User: The target is a thioesterase domain-containing protein from Lichtheimia: MKIDPGVLEDQPKLKEMLDQFVGCRDDRSSWEYSLYPSLTLKHASSTKLVWEFNVEKQHCNMTGNVHGGCVASLVDECSGFAAFTHQGRNQWKNFGVSVNISASYLRGIPGGETARVEVTTERVGKTLANFYVKIFDAKDRLCYTGNHTVFCTDPKI
The starting design is a 69-residue minibinder: SDDDEEAYRRAFNAALDFVDDVIFAARKAGAASVTITITMVPVDDDDDDDDDDDDDVRYVAVIEVKYSS
Where do they meet?

Advisor: The binder's first strand pairs with the target strand running from V97 to Y105. Its first helix lies alongside, facing target W31, G68 and G69, with polar contacts to target E32 and N61. Every structure and outcome here is computed, and none is measured. Each trial is compared with the template, the best design so far.

User: What do the swaps I36H and I38K do?

Advisor: Binder I36 and I38 pair backbones with target A103 and I101, and I36 leans on target Y105. Predicted binding is reduced, with no reliable placement of the binder. Polar side chains may fit poorly along this hydrophobic face, though either swap could be responsible.

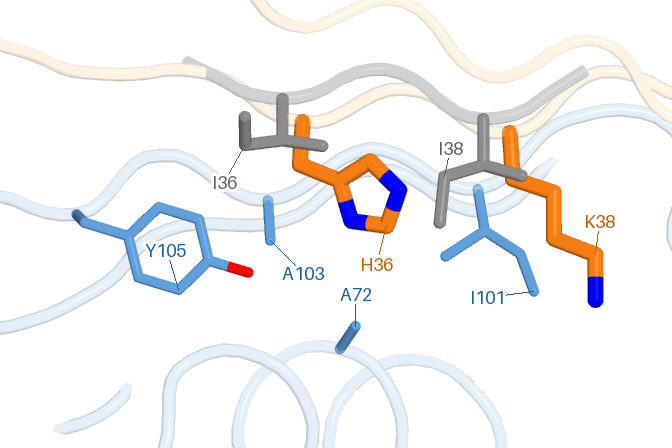
I36H and I38K near target A72, I101, A103 and Y105, with old side chains gray, new ones orange and target residues blue. In every panel, a dashed line is a polar contact in that particular model; the description keeps to bonds found in a majority of the models.

User: And S68H?

Advisor: Binder S68, on the second strand, has no lasting target contact. Predicted affinity rises, and this becomes the template. H68 makes no steady contact either, but binder R9 gains a salt bridge to target E77 and binder S33 meets target L106. Any effect is presumably indirect.

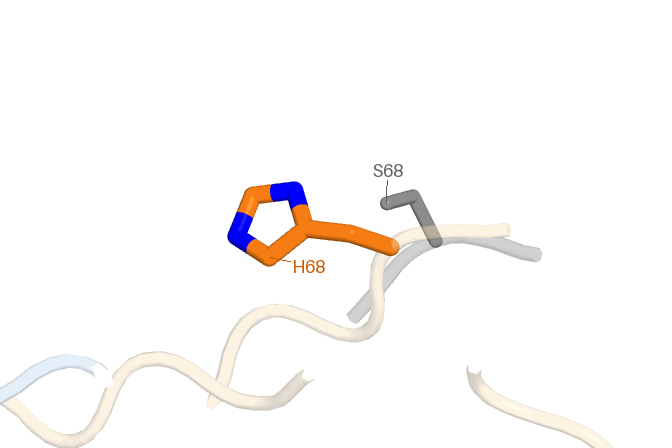
S68H, with no target residue close enough to draw.

User: What about R9V, D20A, I23Q and S33T?

Advisor: Binder R9 forms salt bridges with target E32, D76 and E77. Binder D20 hydrogen-bonds to target N61 and the G68 backbone, while binder I23 and S33 rest on target Y105 and L106. The variant is far less likely to bind, by the model, and has no dependable pose. Lost polar and hydrophobic contacts could both contribute.

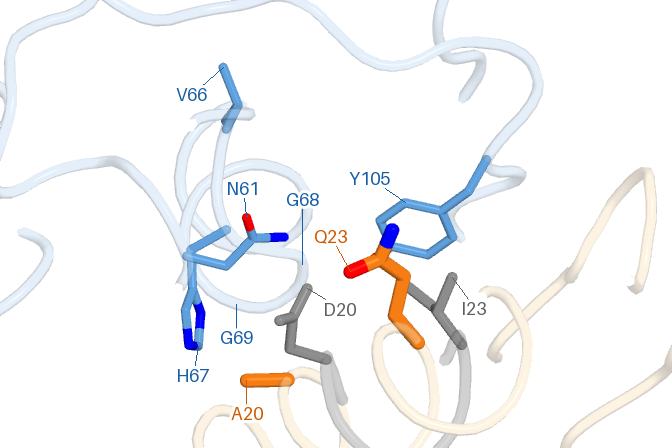
D20A and I23Q near target N61, H67, G68 and Y105.

User: How do R9Y, D17E, V19I and I38T fare?

Advisor: In the binder, R9 holds those salt bridges, D17 grazes target W31 and H67, V19 sits against target G68 and Y105, and I38 pairs with target I101. The set is predicted to destabilize the complex. No clear pose emerges, and the four effects cannot be separated.

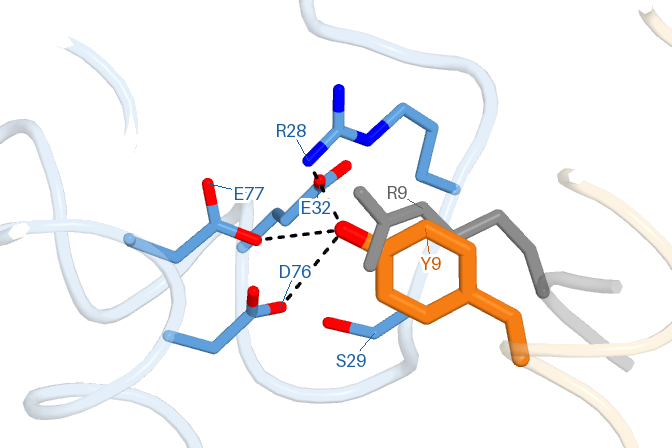
R9Y near target R28, E32, D76 and E77.

User: What happens with T35S and M40S?

Advisor: Binder T35 hydrogen-bonds to target S104, and binder M40 pairs backbones with target V99. Predicted affinity falls, and the pose becomes uncertain. Serine could keep those bonds, but it favors strands less and may loosen the pairing edge.

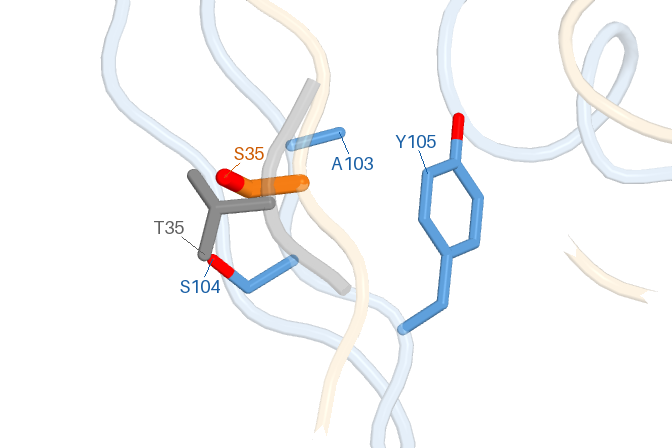
T35S near target A103, S104 and Y105.

User: And R9L, V19T, V34I and I36L?

Advisor: Binder R9 faces the target's acidic patch, binder V19 and I36 touch target Y105, and binder V34 pairs with its backbone. Predicted binding is reduced, without a trustworthy pose. Altering three residues around one tyrosine may spoil the fit, although R9L also removes a charge.

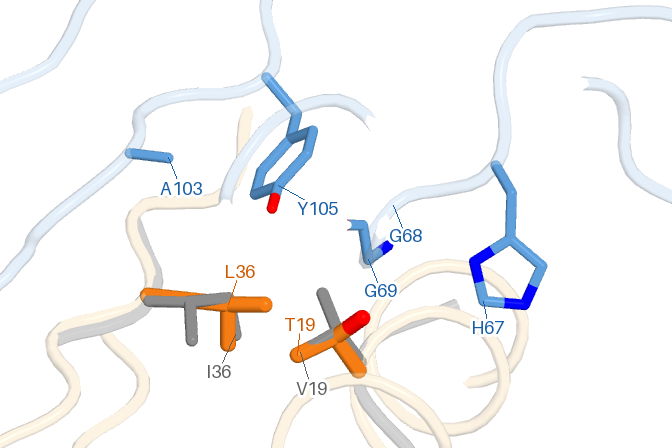
I36L and V19T near target G68, G69, A103 and Y105.

User: What does F12R do alone?

Advisor: Binder F12 lies against target D76 and I101. The variant is less likely to bind, by the model. R12 forms salt bridges with target E32, D76 and E77, but the I101 contact disappears and binder R9 loses its bridge to D76. In this template, the new bridges may not repay those losses.

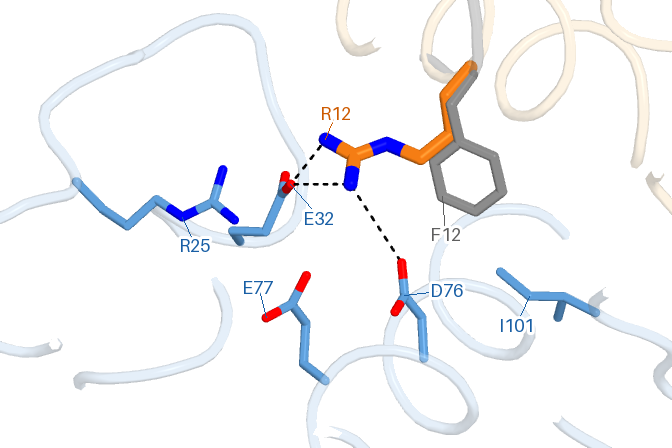
F12R near target E32, D76, E77 and I101.

User: How about N13Q with D20N?

Advisor: Binder N13 only brushes target S30, while binder D20 nestles against target N61, H67 and G68. Predicted affinity falls sharply, leaving no credible pose. Asparagine keeps aspartate's size but replaces an accepting oxygen with a donor group, which may upset the hydrogen bonds. N13Q could contribute too.

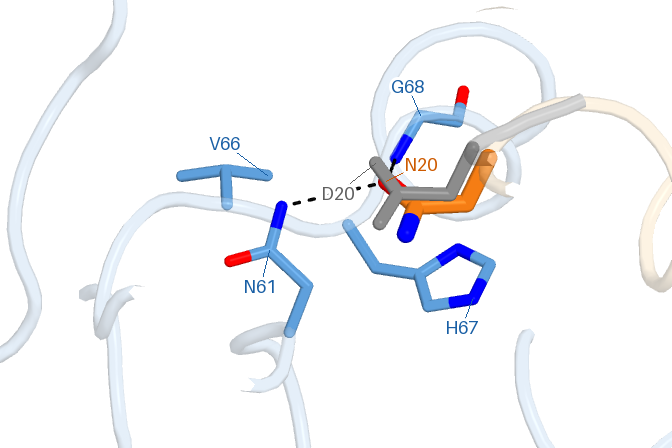
D20N near target N61, V66, H67 and G68.

User: And D20N with R27W?

Advisor: Binder D20 bonds to target N61 and G68, and binder R27 to the backbone of target Y105. The pair is predicted to destabilize the complex, and the binder's position is unresolved. Both swaps may disrupt hydrogen bonds at this end of the helix.

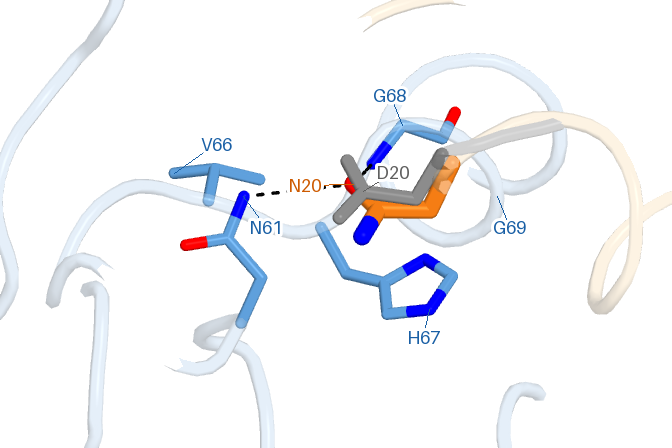
D20N near target N61, H67, G68 and G69.

User: What about just R9V and S33T?

Advisor: Binder R9 bridges target E32, D76 and E77, and binder S33 touches target L106. Predicted binding is essentially unchanged, so the template stays. T33 keeps its contact, V9 merely skims target D27 and R28, and binder L16 loses target W31. Those bridges seem dispensable here, which points to D20A, I23Q or both in the earlier trial containing this pair.

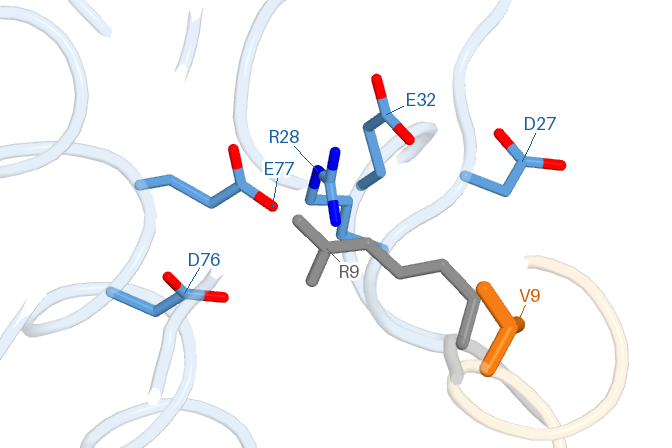
R9V near target D27, R28, E32, D76 and E77.

User: What comes of R9K, L16S, V19I and V34N?

Advisor: Binder R9 meets the acidic patch, L16 covers target W31 and G69, and binder V19 and V34 adjoin target Y105. Predicted binding is greatly reduced, with no settled pose. Lysine keeps the charge, so the loss of hydrophobic side chains at 16 and 34 is a plausible, unisolated cause.

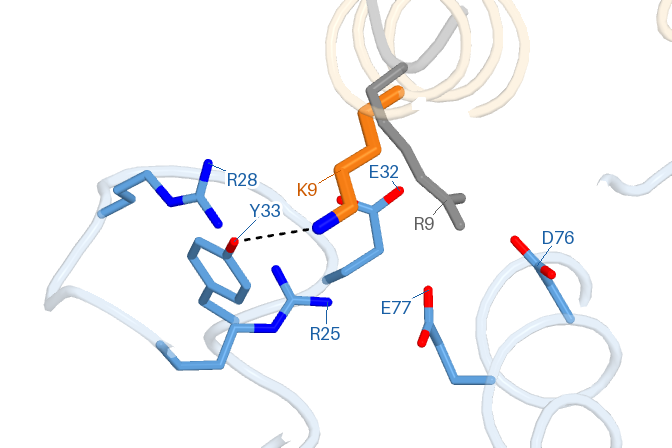
R9K near target R25, E32, D76 and E77.

User: And D20N with T37A?

Advisor: Binder D20 hydrogen-bonds to target N61 and G68, and binder T37 rests on target S102. By the model, this variant is much less likely to bind, and it cannot be placed reliably. Suspicion of D20N grows, though alanine may also weaken the strand.

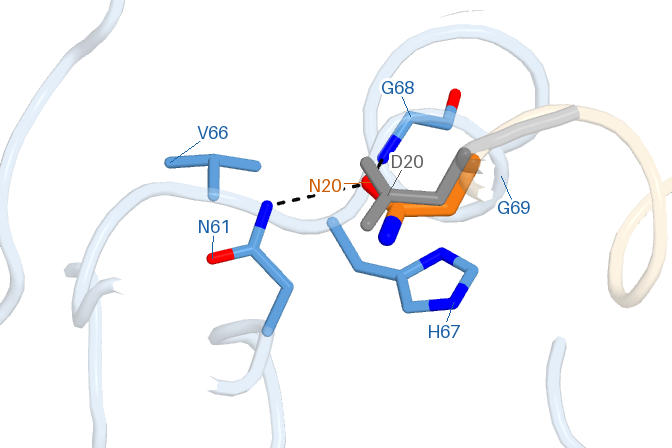
D20N near target N61, H67, G68 and G69.

User: What about F12M, D17A, D20N and I38F?

Advisor: Binder F12 touches target D76 and I101, binder D17 grazes target W31 and H67, binder D20 bonds to target N61 and G68, and binder I38 pairs with target I101. Predicted affinity falls steeply, and no convincing pose remains. Every variant replacing D20 shares that loss of pose, suggesting aspartate matters, although it never changes alone.

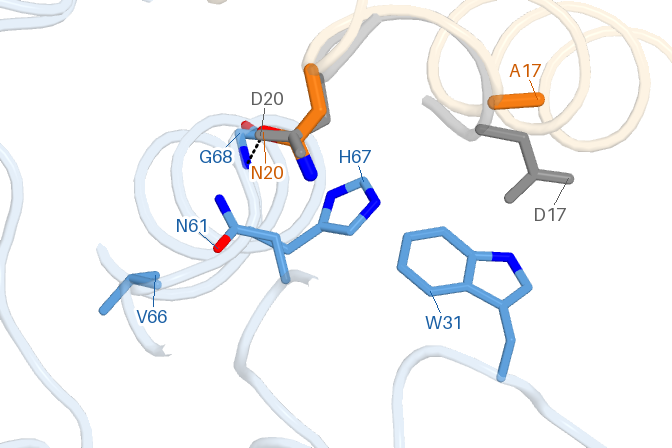
D20N and D17A near target W31, N61, H67 and G68.

User: How do R27H and I36F turn out?

Advisor: Binder R27 bonds to the backbone of target Y105, while binder I36 touches that tyrosine and pairs with target A103. They are predicted to destabilize the complex severely, leaving its arrangement uncertain. Histidine may be too short to reach, or phenylalanine too bulky to fit.

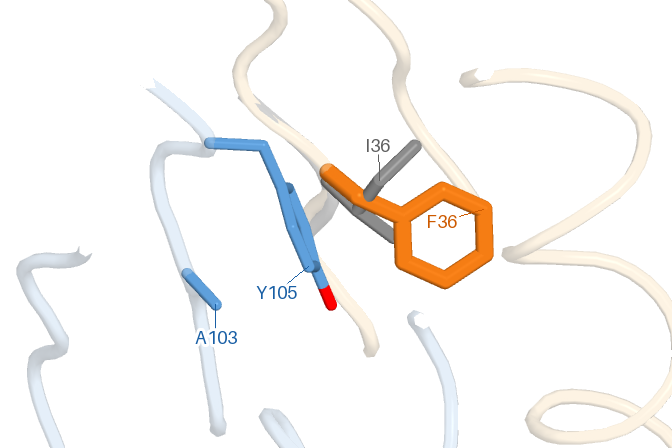
I36F near target A103 and Y105.

User: And E5R with V19F?

Advisor: Binder E5 has no steady contact, and binder V19 touches target G68 and Y105. Predicted binding is greatly improved, making this the template. F19 spreads across target G68, G69, A72 and Y105, while R5 finds no lasting partner. Binder E6 gains a salt bridge to target R28, and binder V34 now leans on Y105. The ring probably fills space left by the target's small residues, but E5R may share the credit.

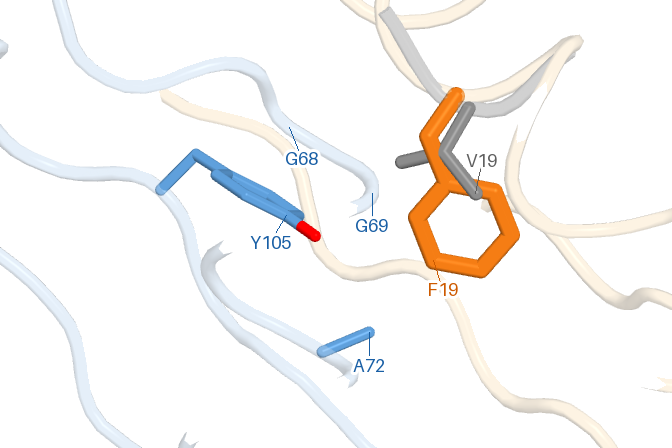
V19F near target G68, G69, A72 and Y105.

User: What about A7S, Y8H, F12R and D44R?

Advisor: Binder A7 and D44 make no steady contacts. Binder Y8 lies on target V97 and S98, bonding to the S98 backbone, and binder F12 touches target D76 and I101. The set is predicted to stabilize the complex, and all four enter the template.

H8 keeps the tyrosine's contacts, while S7 and R44 have no steady partners. R12 bridges target E32, D76 and E77, this time also touching I101. Binder R5 and I38 gain hydrogen bonds to target F95 and N100, and binder R27 loses its bond to Y105. Keeping the I101 contact may distinguish this from F12R alone, or the other swaps may supply the gain.

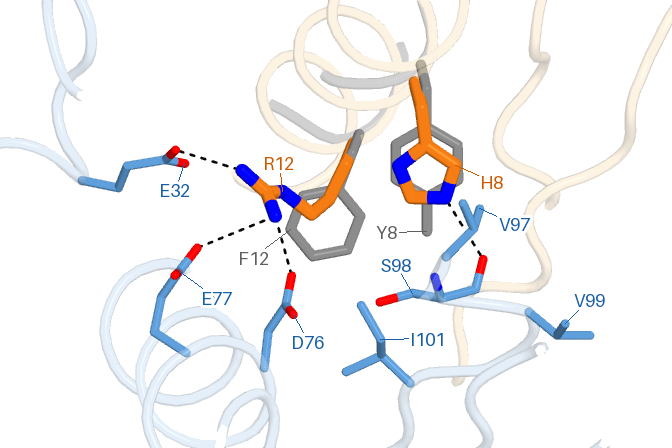
F12R and Y8H near target E32, D76, E77, V97, S98 and I101.

User: What do R9Q, L16F, F19M and I38L do?

Advisor: Binder R9 now bridges target D27 and E32, close to the like-charged target R25. Binder L16 covers target W31 and G69, F19 spans target G68, G69, A72 and Y105, and binder I38 bonds to target N100 and I101. Predicted affinity falls.

Q9 hydrogen-bonds to E32, F16 also reaches target A72, S73 and I101, and L38 leans on I101 but loses the N100 bond. M19 and binder V34 no longer lie against Y105, and binder S33 leaves target L106. Looser packing around the tyrosine may outweigh the added contacts.

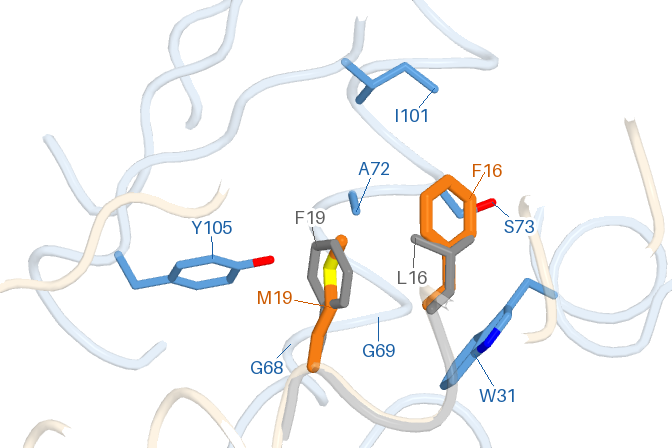
L16F and F19M near target W31, G69, A72, I101 and Y105.

User: And R5Q, L16F, I23T and T39V?

Advisor: Binder R5 hydrogen-bonds to target T153 and the F95 and G96 backbones. Binder L16 covers target W31 and G69, binder I23 touches target Y105, and binder T39 bonds to target N100. Predicted binding is sharply reduced, with no secure pose. L16F is compatible with a pose in the previous trial, so lost hydrogen bonds or thinner cover on Y105 may matter more.

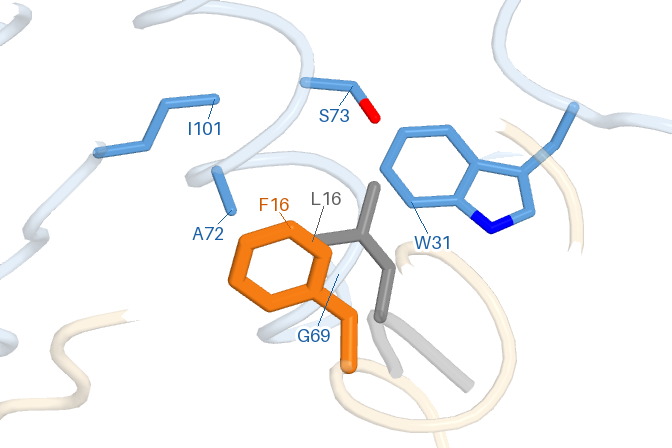
L16F near target W31, G69, A72, S73 and I101.

User: What does Y59I do?

Advisor: Binder Y59, on the second strand, only grazes target V97. The variant is far less likely to bind, by the model, and lacks a reliable pose. So faint a contact does not explain this; the tyrosine may support the binder's own fold.

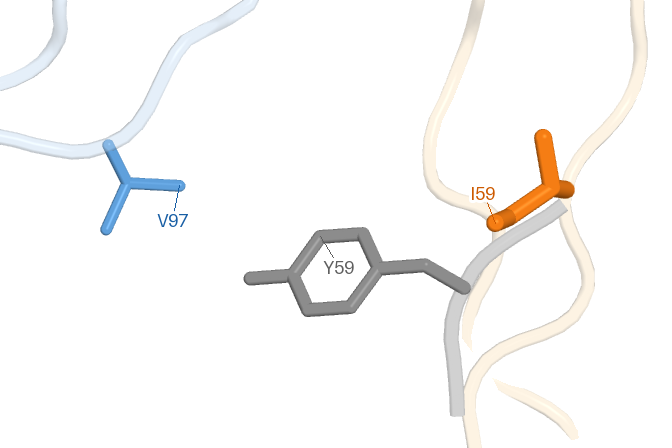
Y59I near target V97, with the variant laid onto the earlier design's pose.

User: Which design is best overall?

Advisor: The template carrying E5R, A7S, Y8H, F12R, V19F, D44R and S68H. Its predicted binding is greatly improved over the start, and its interface is modelled with confidence.
Its sequence is: SDDDRESHRRARNAALDFFDDVIFAARKAGAASVTITITMVPVRDDDDDDDDDDDDVRYVAVIEVKYHS

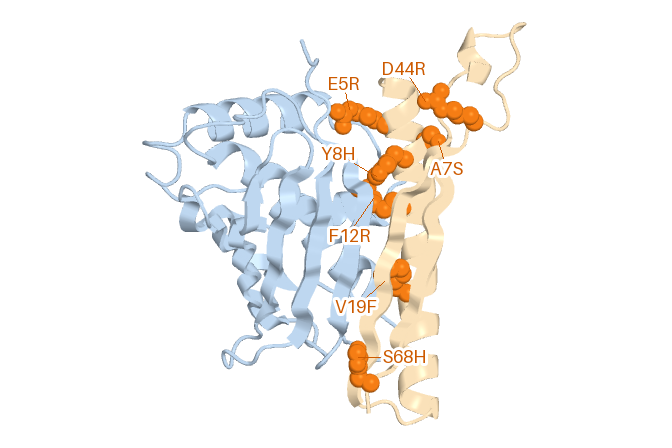
The whole final complex, target pale blue and binder pale orange, with side chains that differ from the start as orange spheres.

User: So what does this target want from a binder?

Advisor: The predictions favor a strand, binder 34 to 40, paired along target V99 to Y105, with hydrophobic V34, I36 and I38 alternating with hydrogen-bonding threonines. On the helix, they favor an aromatic ring at 19 over target G68, G69, A72 and Y105, flanked by hydrophobic L16 and I23, and aspartate at 20 for target N61 and G68.

Binder R5 and H8 bond to the target backbone around F95 to S98. Arginine at 12 can engage target E32, D76 and E77, but is favored only alongside other swaps, where it also touches I101. Position 9 appears more tolerant.

The predictions argue against replacing binder D20 or Y59, putting polar or bulky residues on the strand's hydrophobic face, and thinning the packing around target Y105. Apart from Y59, these warnings rest on combined swaps, so they are less certain for any single position.